Side-chain replacements in a minibinder against the lipoprotein NlpC

The target was NlpC, a lipoprotein from Gammaproteobacteria, and the binder was a helical protein of 93 residues.

Target sequence: MRMGLLFVVLLLVGCSHRAPPVNGRLSDSITVIAQLNDQLGSWRGTPYRYGGMSRKGVDCSGFVYLTFRDKFDLQLPRSTAAQSDIGTRISKEDLLPGDLVFFRTGSGENGLHVGIYDTDNAFIHASTSQGVIRSSLDNVYWRKVFWQARRI

Starting binder sequence: QNKYEKKLEEVEEFMKFAKELSGTPEEAYEKAKEYVKSKGLEDEFYKFYKELLEEIEEEGEIDEDVVQGYMDAFADFLMYRAHKELEKELAQQ

This is the structural model for those sequences.
Amino acid sequence: MRMGLLFVVLLLVGCSHRAPPVNGRLSDSITVIAQLNDQLGSWRGTPYRYGGMSRKGVDCSGFVYLTFRDKFDLQLPRSTAAQSDIGTRISKEDLLPGDLVFFRTGSGENGLHVGIYDTDNAFIHASTSQGVIRSSLDNVYWRKVFWQARRI
Amino acid sequence: QNKYEKKLEEVEEFMKFAKELSGTPEEAYEKAKEYVKSKGLEDEFYKFYKELLEEIEEEGEIDEDVVQGYMDAFADFLMYRAHKELEKELAQQ
Repeated sequence: MRMGLLFVVLLLVGCSHRAPPVNGRLSDSITVIAQLNDQLGSWRGTPYRYGGMSRKGVDCSGFVYLTFRDKFDLQLPRSTAAQSDIGTRISKEDLLPGDLVFFRTGSGENGLHVGIYDTDNAFIHASTSQGVIRSSLDNVYWRKVFWQARRI
Repeated sequence: QNKYEKKLEEVEEFMKFAKELSGTPEEAYEKAKEYVKSKGLEDEFYKFYKELLEEIEEEGEIDEDVVQGYMDAFADFLMYRAHKELEKELAQQ
């Protein structure tokens, strides 16, 4: 009885990080998706501005910082480089809504760019060309410059 | 005013071009390439993103995904050029 209960608890806690979502995780993912859609709806088209932290202009890590503060009540580091070092490294096939996706574009601070994964192999971010938008990880450019992903 | 601000103006000008870009994917791609050429940046951009641009040229079919990727790559290239000017100016202080 005790050994069987311990194995069940360990399987529920320890092994689920890489498995498909179970009932509770699906509910959490739905909430995260709704919050990211709301953020995108409010911020869409906000122009890119290096160092920006407002609706008049925002950079990639600034958009991530504000999103996590305002939607998830989490304070992340402000810079892209610092954001790339937090949390747990996640393989591209294991992405869940809210994971951070990082790119080596050469253009941003330290040559790095960051977005927030939502669904359907897509992410929201402040792009240099279009400001705050949703882009695809399957895009010819974004797949080429993809670096890593992180779960907070 | 200075070289950094001039490069930022080039980025902003491209953002306006990108926002107004229209037509079929093939037409938009040709307009984007003409824009790059008109700025005298075709060779420099090619060297910066060689593998990407070779992959696009080899596909043969131009869809919205290709146009978006080309535009995003060029915007990031222009911003890289601006950041390099900023680095030079800060090093002079």

The site consisted mostly of target loops, including P47 to Y50, T105 to G111 and T128 to S129, together with the stretch from D138 to K144, which ends in a helix. The binder lay against it chiefly through its long fifth helix, with further contacts from helices 1 and 4 and the loop residue Y49. All structures and binding changes were computed rather than measured, and reflect how a predictive model judged each interface. Every mutant was made from the running best, initially the starting design, and compared with it.

1. The first mutant was E55->F/Q68->M/A75->M. In helix 4, E55 had formed salt bridges with target R143 and K144; in helix 5, Q68 had hydrogen-bonded to target Q130 and A75 had rested against target T128 and S129. The combination was predicted to destabilize the complex severely. It could not be placed reliably on the target. Lost charge pairing and crowding at position 75 were both plausible causes.

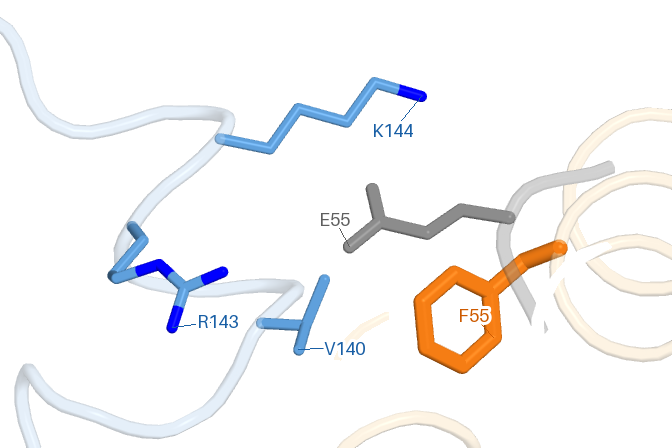
E55->F with target V140, R143 and K144; in the close-ups, the old side chain is gray, the new one orange and the target's residues blue. The close-ups each come from a single predicted structure, whose polar contacts are dashed; the description keeps to bonds found in a majority of the models.

2. In E51->R/E55->L/H83->Q, the E55 salt bridges were again involved. E51 had only grazed target K144, while H83 in helix 5 had touched target Y50 and G108 and hydrogen-bonded to the S107 backbone. The calculation strongly disfavored this mutant, and its binding mode was uncertain. Exchanging two acids for an arginine and a leucine probably suited the positive target patch poorly, although H83->Q may have contributed.

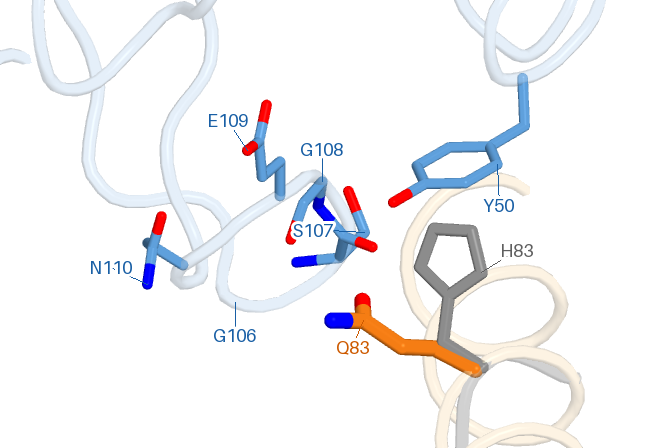
H83->Q, overlaid on the earlier pose, with target Y50 and G106 to N110.

3. F48->L altered a helix 3 residue that had made marginal contact with target T105. The replacement was predicted to be neutral and was not kept. The leucine had no consistent partner, and binder Y49 lost its hydrogen bond to target Y141, as did Y80 its contact with target S107. The phenylalanine ring apparently contributed little.

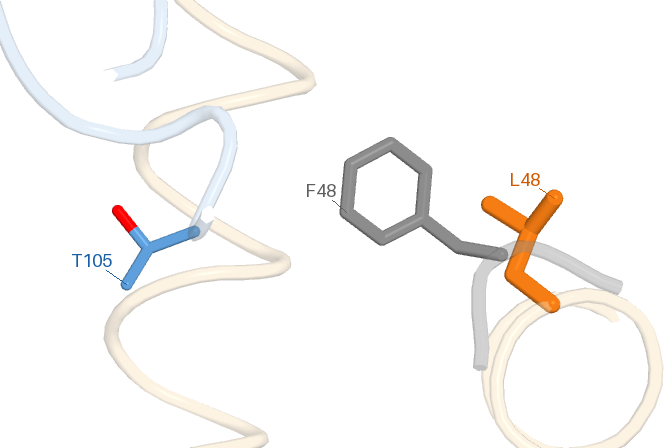
F48->L with target T105.

4. D65->E/A73->S changed two helix 5 residues. D65 had hydrogen-bonded to target N139 through both side chain and backbone, and A73 had lain against target Y141. The mutant was predicted to bind much more weakly. E65 reached to target S136, keeping the backbone bond to N139 but losing the side-chain one, and S73 still touched Y141. The longer acid may have overshot its partner, or a hydroxyl may have fitted poorly against the ring.

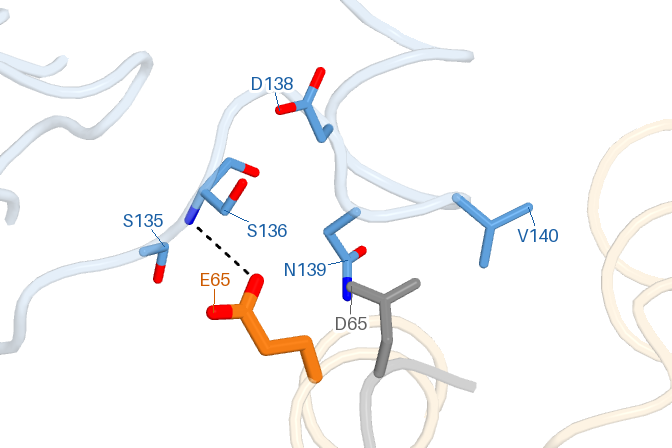
D65->E with target S135, S136 and D138 to V140.

5. L52->F enlarged a helix 4 side chain that had sat against target V140 and Y141. This was expected to hurt binding. The phenylalanine touched the same residues, so the contacts did not explain the loss; leucine's shape may simply have fitted this hydrophobic surface better.

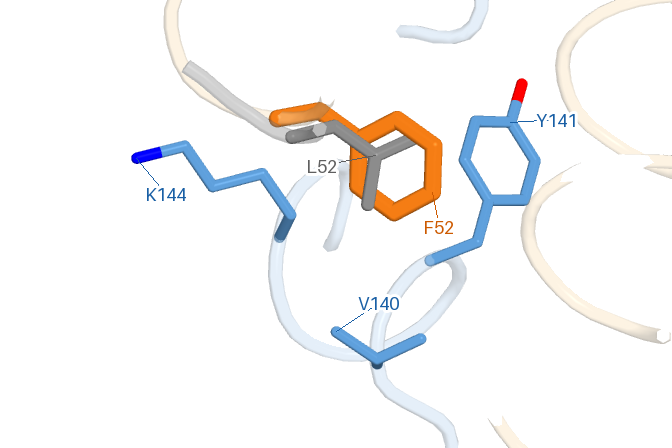
L52->F with target V140, Y141 and K144.

6. The mutant D65->S/A75->Q replaced the aspartate bonded to target N139 and the alanine beside target T128 and S129. The pair was predicted to be highly deleterious, and no dependable arrangement of the complex emerged. As in the first mutant, a long side chain at 75 may have obstructed the target loop, but shortening residue 65 could also have mattered.

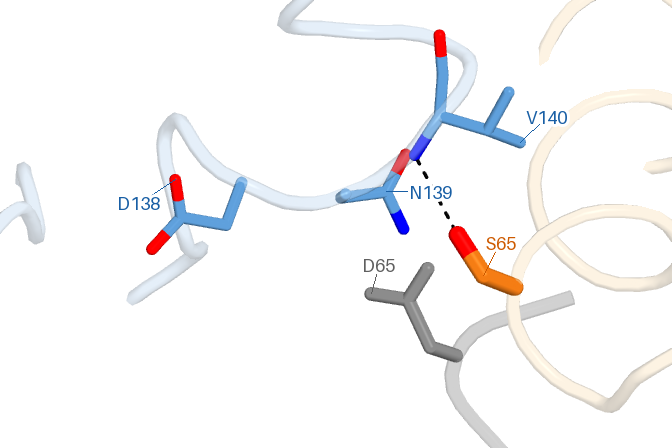
D65->S with target D138, N139 and V140.

7. D65->E/G69->R/D76->S spanned the middle of helix 5. D65 had engaged target N139, G69 had skirted target N139 to Y141, and D76 had hydrogen-bonded to target S107, T128 and Y141. Much weaker binding was predicted, with the binder's position left unresolved. Both aspartates' bonds were at risk, and arginine may have lacked room, so no single cause could be assigned.

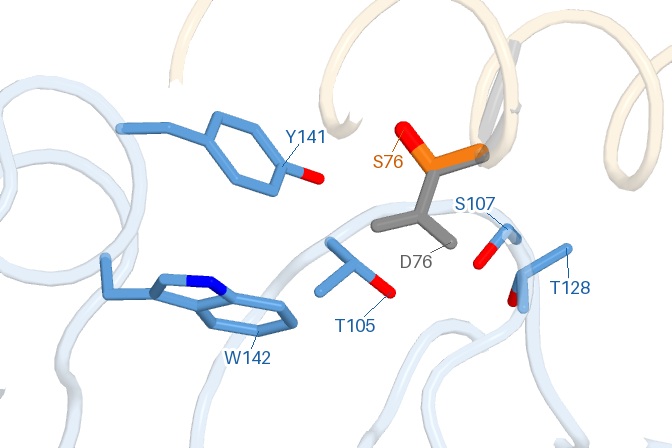
D76->S, overlaid on the earlier pose, with target T105, S107, T128, Y141 and W142.

8. Y4->F removed the hydroxyl from a helix 1 residue that had no persistent contact with the target. The replacement was predicted to stabilize the complex, and this mutant became the running best. F4 now lay against target Y50, although binder Y80 and H83 lost interactions with target S107. Without a polar tip needing water or a partner, the ring could presumably settle more readily against the target tyrosine.

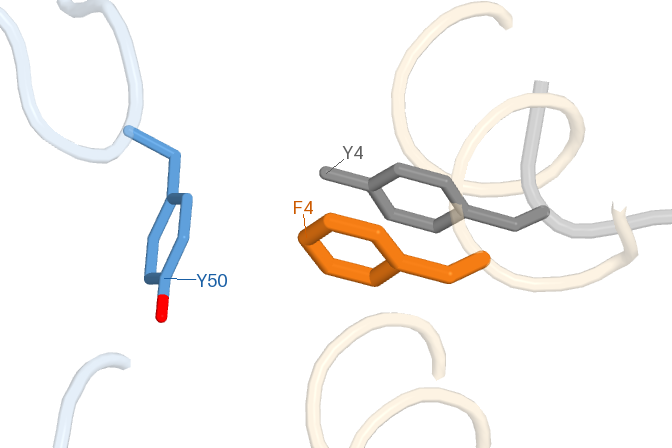
Y4->F with target Y50.

9. Next came M15->L/G69->S/Y80->F. M15 in helix 1 had touched target Y48, G69 had lain near target N139 to Y141, and Y80 in helix 5 had touched target G106. These replacements were expected to hurt considerably. L15 shifted to target S129, F80 shifted to target N110, and S69 hydrogen-bonded to target N139 and the Y141 backbone. Meanwhile, binder D65 lost its backbone bond to N139 and D76 its bond to target S107. The new hydrogen bonds may thus have come at the expense of established ones.

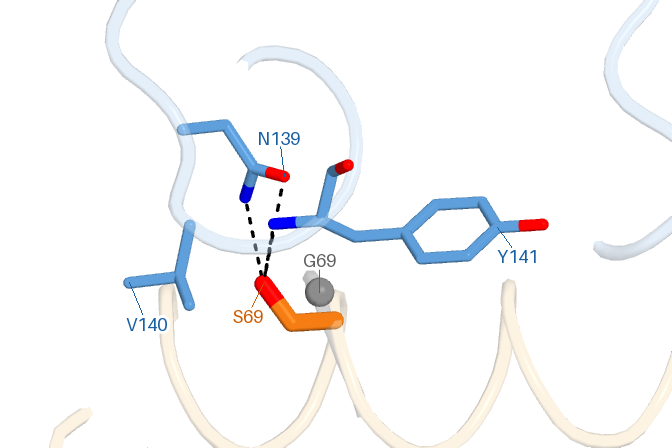
G69->S with target N139, V140 and Y141.

10. D65->Y/Q68->Y introduced two aromatic rings into helix 5. In the running best, D65 had made a backbone hydrogen bond to target N139 and Q68 had bonded to target S135. The mutant was strongly disfavored by the calculation. Y65 retained the backbone bond, Y68 leaned on target Q130, and binder L86 lost contact with target Y50. The rings may have been too bulky for this polar region.

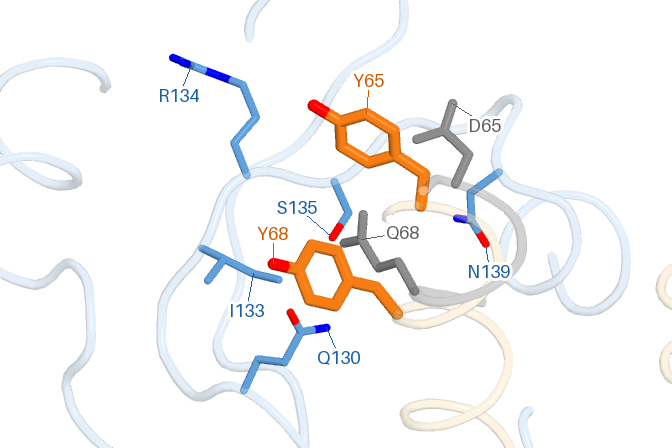
Q68->Y and D65->Y with target Q130, I133 to S135 and N139.

11. M71->I/A75->G concerned the face of helix 5 on which M71 had brushed target S129 and A75 had contacted target T128 and S129. This mutant was predicted to bind more tightly and became the running best. I71 met target Q130, and the backbones of G75 and D76 hydrogen-bonded to T128. In helix 1, F14 gained contact with S129 and M15 with T128. Removing the methyl group probably let the target loop approach more closely, though the isoleucine's share was not separated.

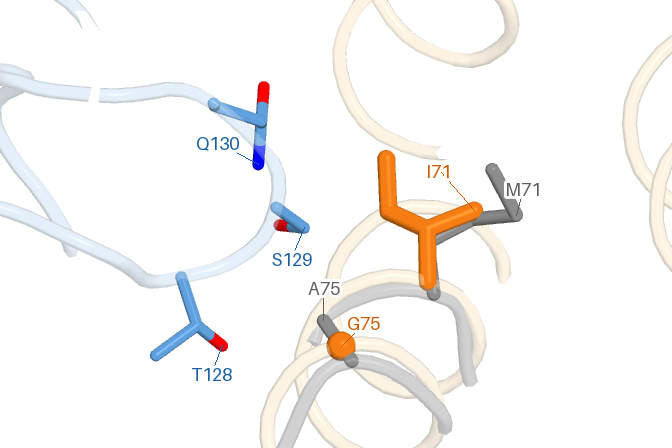
A75->G and M71->I with target T128, S129 and Q130.

12. D65->S was then tested alone. The aspartate had hydrogen-bonded to target N139 and to the backbone of target V140. The replacement was predicted to be deleterious. Serine kept the bonds to N139 but not the one to V140, and new contacts of binder E55 and I56 with V140 did not compensate. Together with the glutamate and tyrosine mutants, this suggested that aspartate had the appropriate length and charge for this loop.

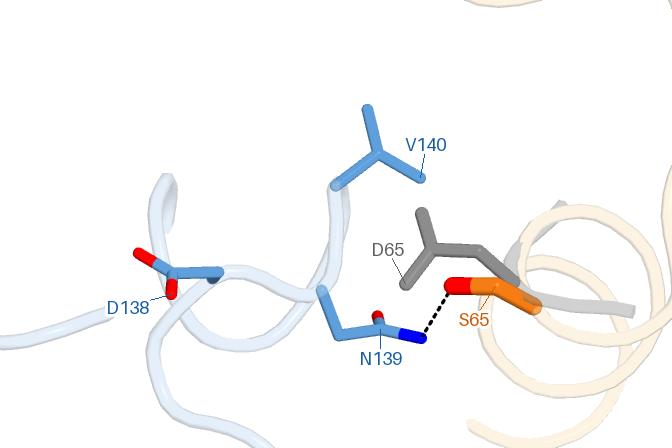
D65->S with target D138, N139 and V140.

13. In F4->Y/E12->P/D72->N, F4 had touched target Y50, E12 in helix 1 had had no regular partner, and D72 in helix 5 had hydrogen-bonded to target S129, Q130 and W142. A large destabilization of the complex was predicted. Neither Y4 nor P12 held a contact, and N72 bonded to Q130 and target N139 but no longer to S129 or W142. Binder M15 also left target Y48 and T128. Proline may have distorted helix 1, and the amide may have been a poorer acceptor than the carboxylate, but these effects were confounded with the reversal at position 4.

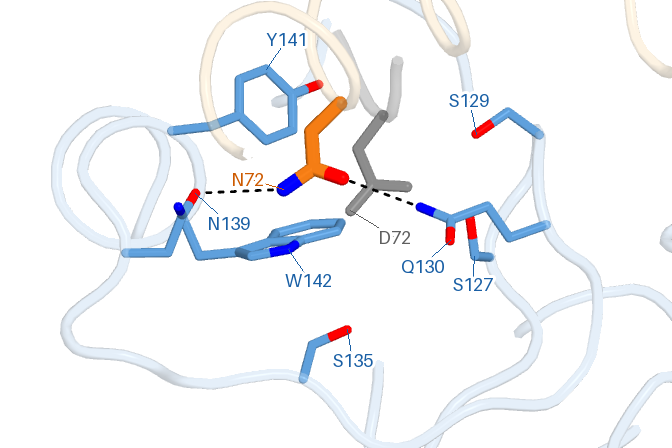
D72->N with target S127, S129, Q130, S135, N139, Y141 and W142.

14. M79->Q/L86->Y lay toward the end of helix 5, where M79 had nestled among target Y50, S107 and T128, and L86 had lightly touched Y50. The mutant was predicted to bind far more weakly. Q79 contacted target Y48 instead, Y86 found no lasting partner, and binder G75 lost its bond to T128. A new salt bridge between binder E12 and target R49 did not offset these changes. A polar amide was plausibly a poor substitute for methionine beside the target's aromatic rings.

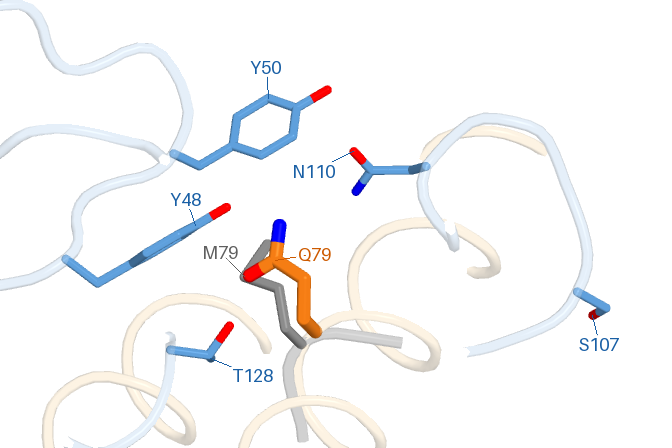
M79->Q with target Y48, Y50, S107, N110 and T128.

15. D76->V replaced the aspartate that had touched target T105 and hydrogen-bonded to target S107, T128 and Y141. This single replacement was expected to hurt greatly. Valine kept contact with T105 and Y141, and the backbone bond to T128 survived, but the side-chain hydrogen bonds disappeared. The target's clustered hydroxyl groups appeared to need an acceptor, which a nonpolar side chain of similar size could not supply.

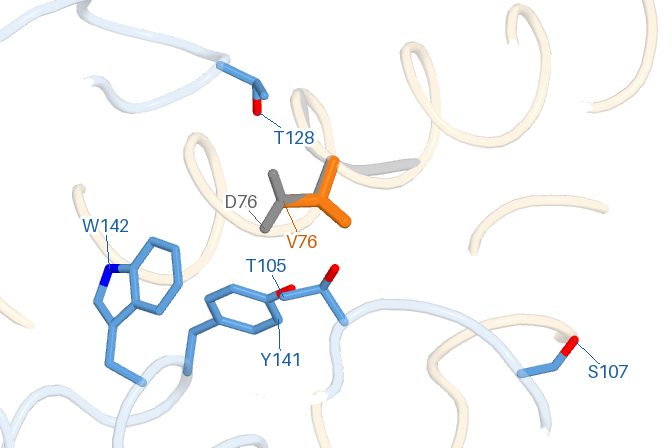
D76->V with target T105, S107, T128, Y141 and W142.

16. A18->V/Q68->L/H83->K involved helices 1 and 5. A18 had been just within reach of target S129, and Q68 of target Q130 and N139; H83 had touched target Y50 and G108 and bonded to the S107 backbone. The combination was predicted to be beneficial and became the running best. V18 rested on S129, L68 remained peripheral, and K83 lay against Y50 and target N110. Binder Y80 gained a hydrogen bond to S107 and contacts with N110 and target G111. Fuller packing against these loops was a likely reason, although no replacement was isolated.

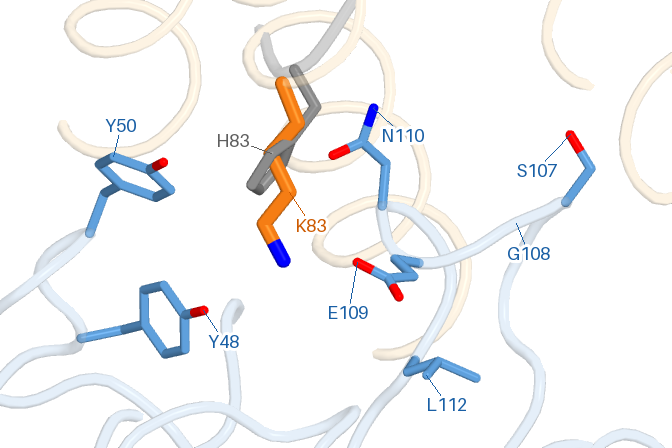
H83->K with target Y48, Y50, S107 to N110 and L112.

The best design overall was mutant 16, which carried Y4->F/A18->V/Q68->L/M71->I/A75->G/H83->K. Its interface was modelled with confidence, and it was predicted to bind much more tightly than the starting design.

Final binder sequence: QNKFEKKLEEVEEFMKFVKELSGTPEEAYEKAKEYVKSKGLEDEFYKFYKELLEEIEEEGEIDEDVVLGYIDAFGDFLMYRAKKELEKELAQQ

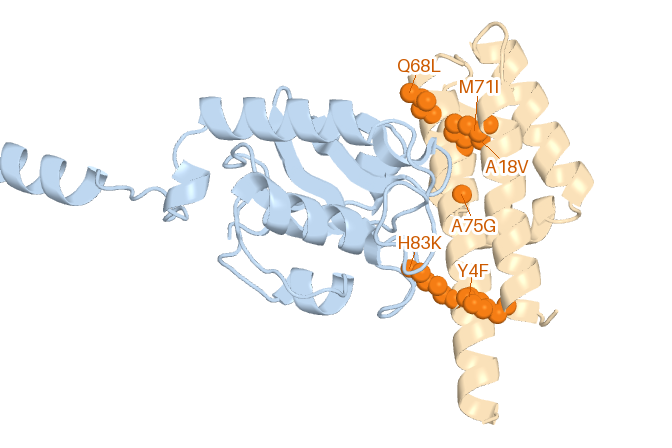
The whole final complex, with the target in pale blue, the binder in pale orange and side chains that differ from the start as orange spheres.

For this target, the predictions favored a helix presenting aspartates to the polar loops: binder D65 to target N139 and V140, D72 to target S127, S129, Q130 and W142, and D76 to target T128 and Y141. Single replacements supported this at 65 and 76, most strongly at 76. They also favored leucine over phenylalanine at binder position 52, against target V140 and Y141, and phenylalanine over tyrosine at position 4, against target Y50.

Evidence from combined replacements was less specific. It favored an acid at binder position 55 facing target R143 and K144, and glycine at 69 and 75, where the target came close. Nonpolar side chains at binder positions 15, 18, 71 and 79 suited the surface formed by target Y48, Y50 and T128 to Q130, while binder Y80 and K83 covered the loop around target N110. The changes to avoid, by these predictions, were neutralizing or resizing the interface acids, adding bulk at 69 or 75, making position 79 polar and placing proline within helix 1.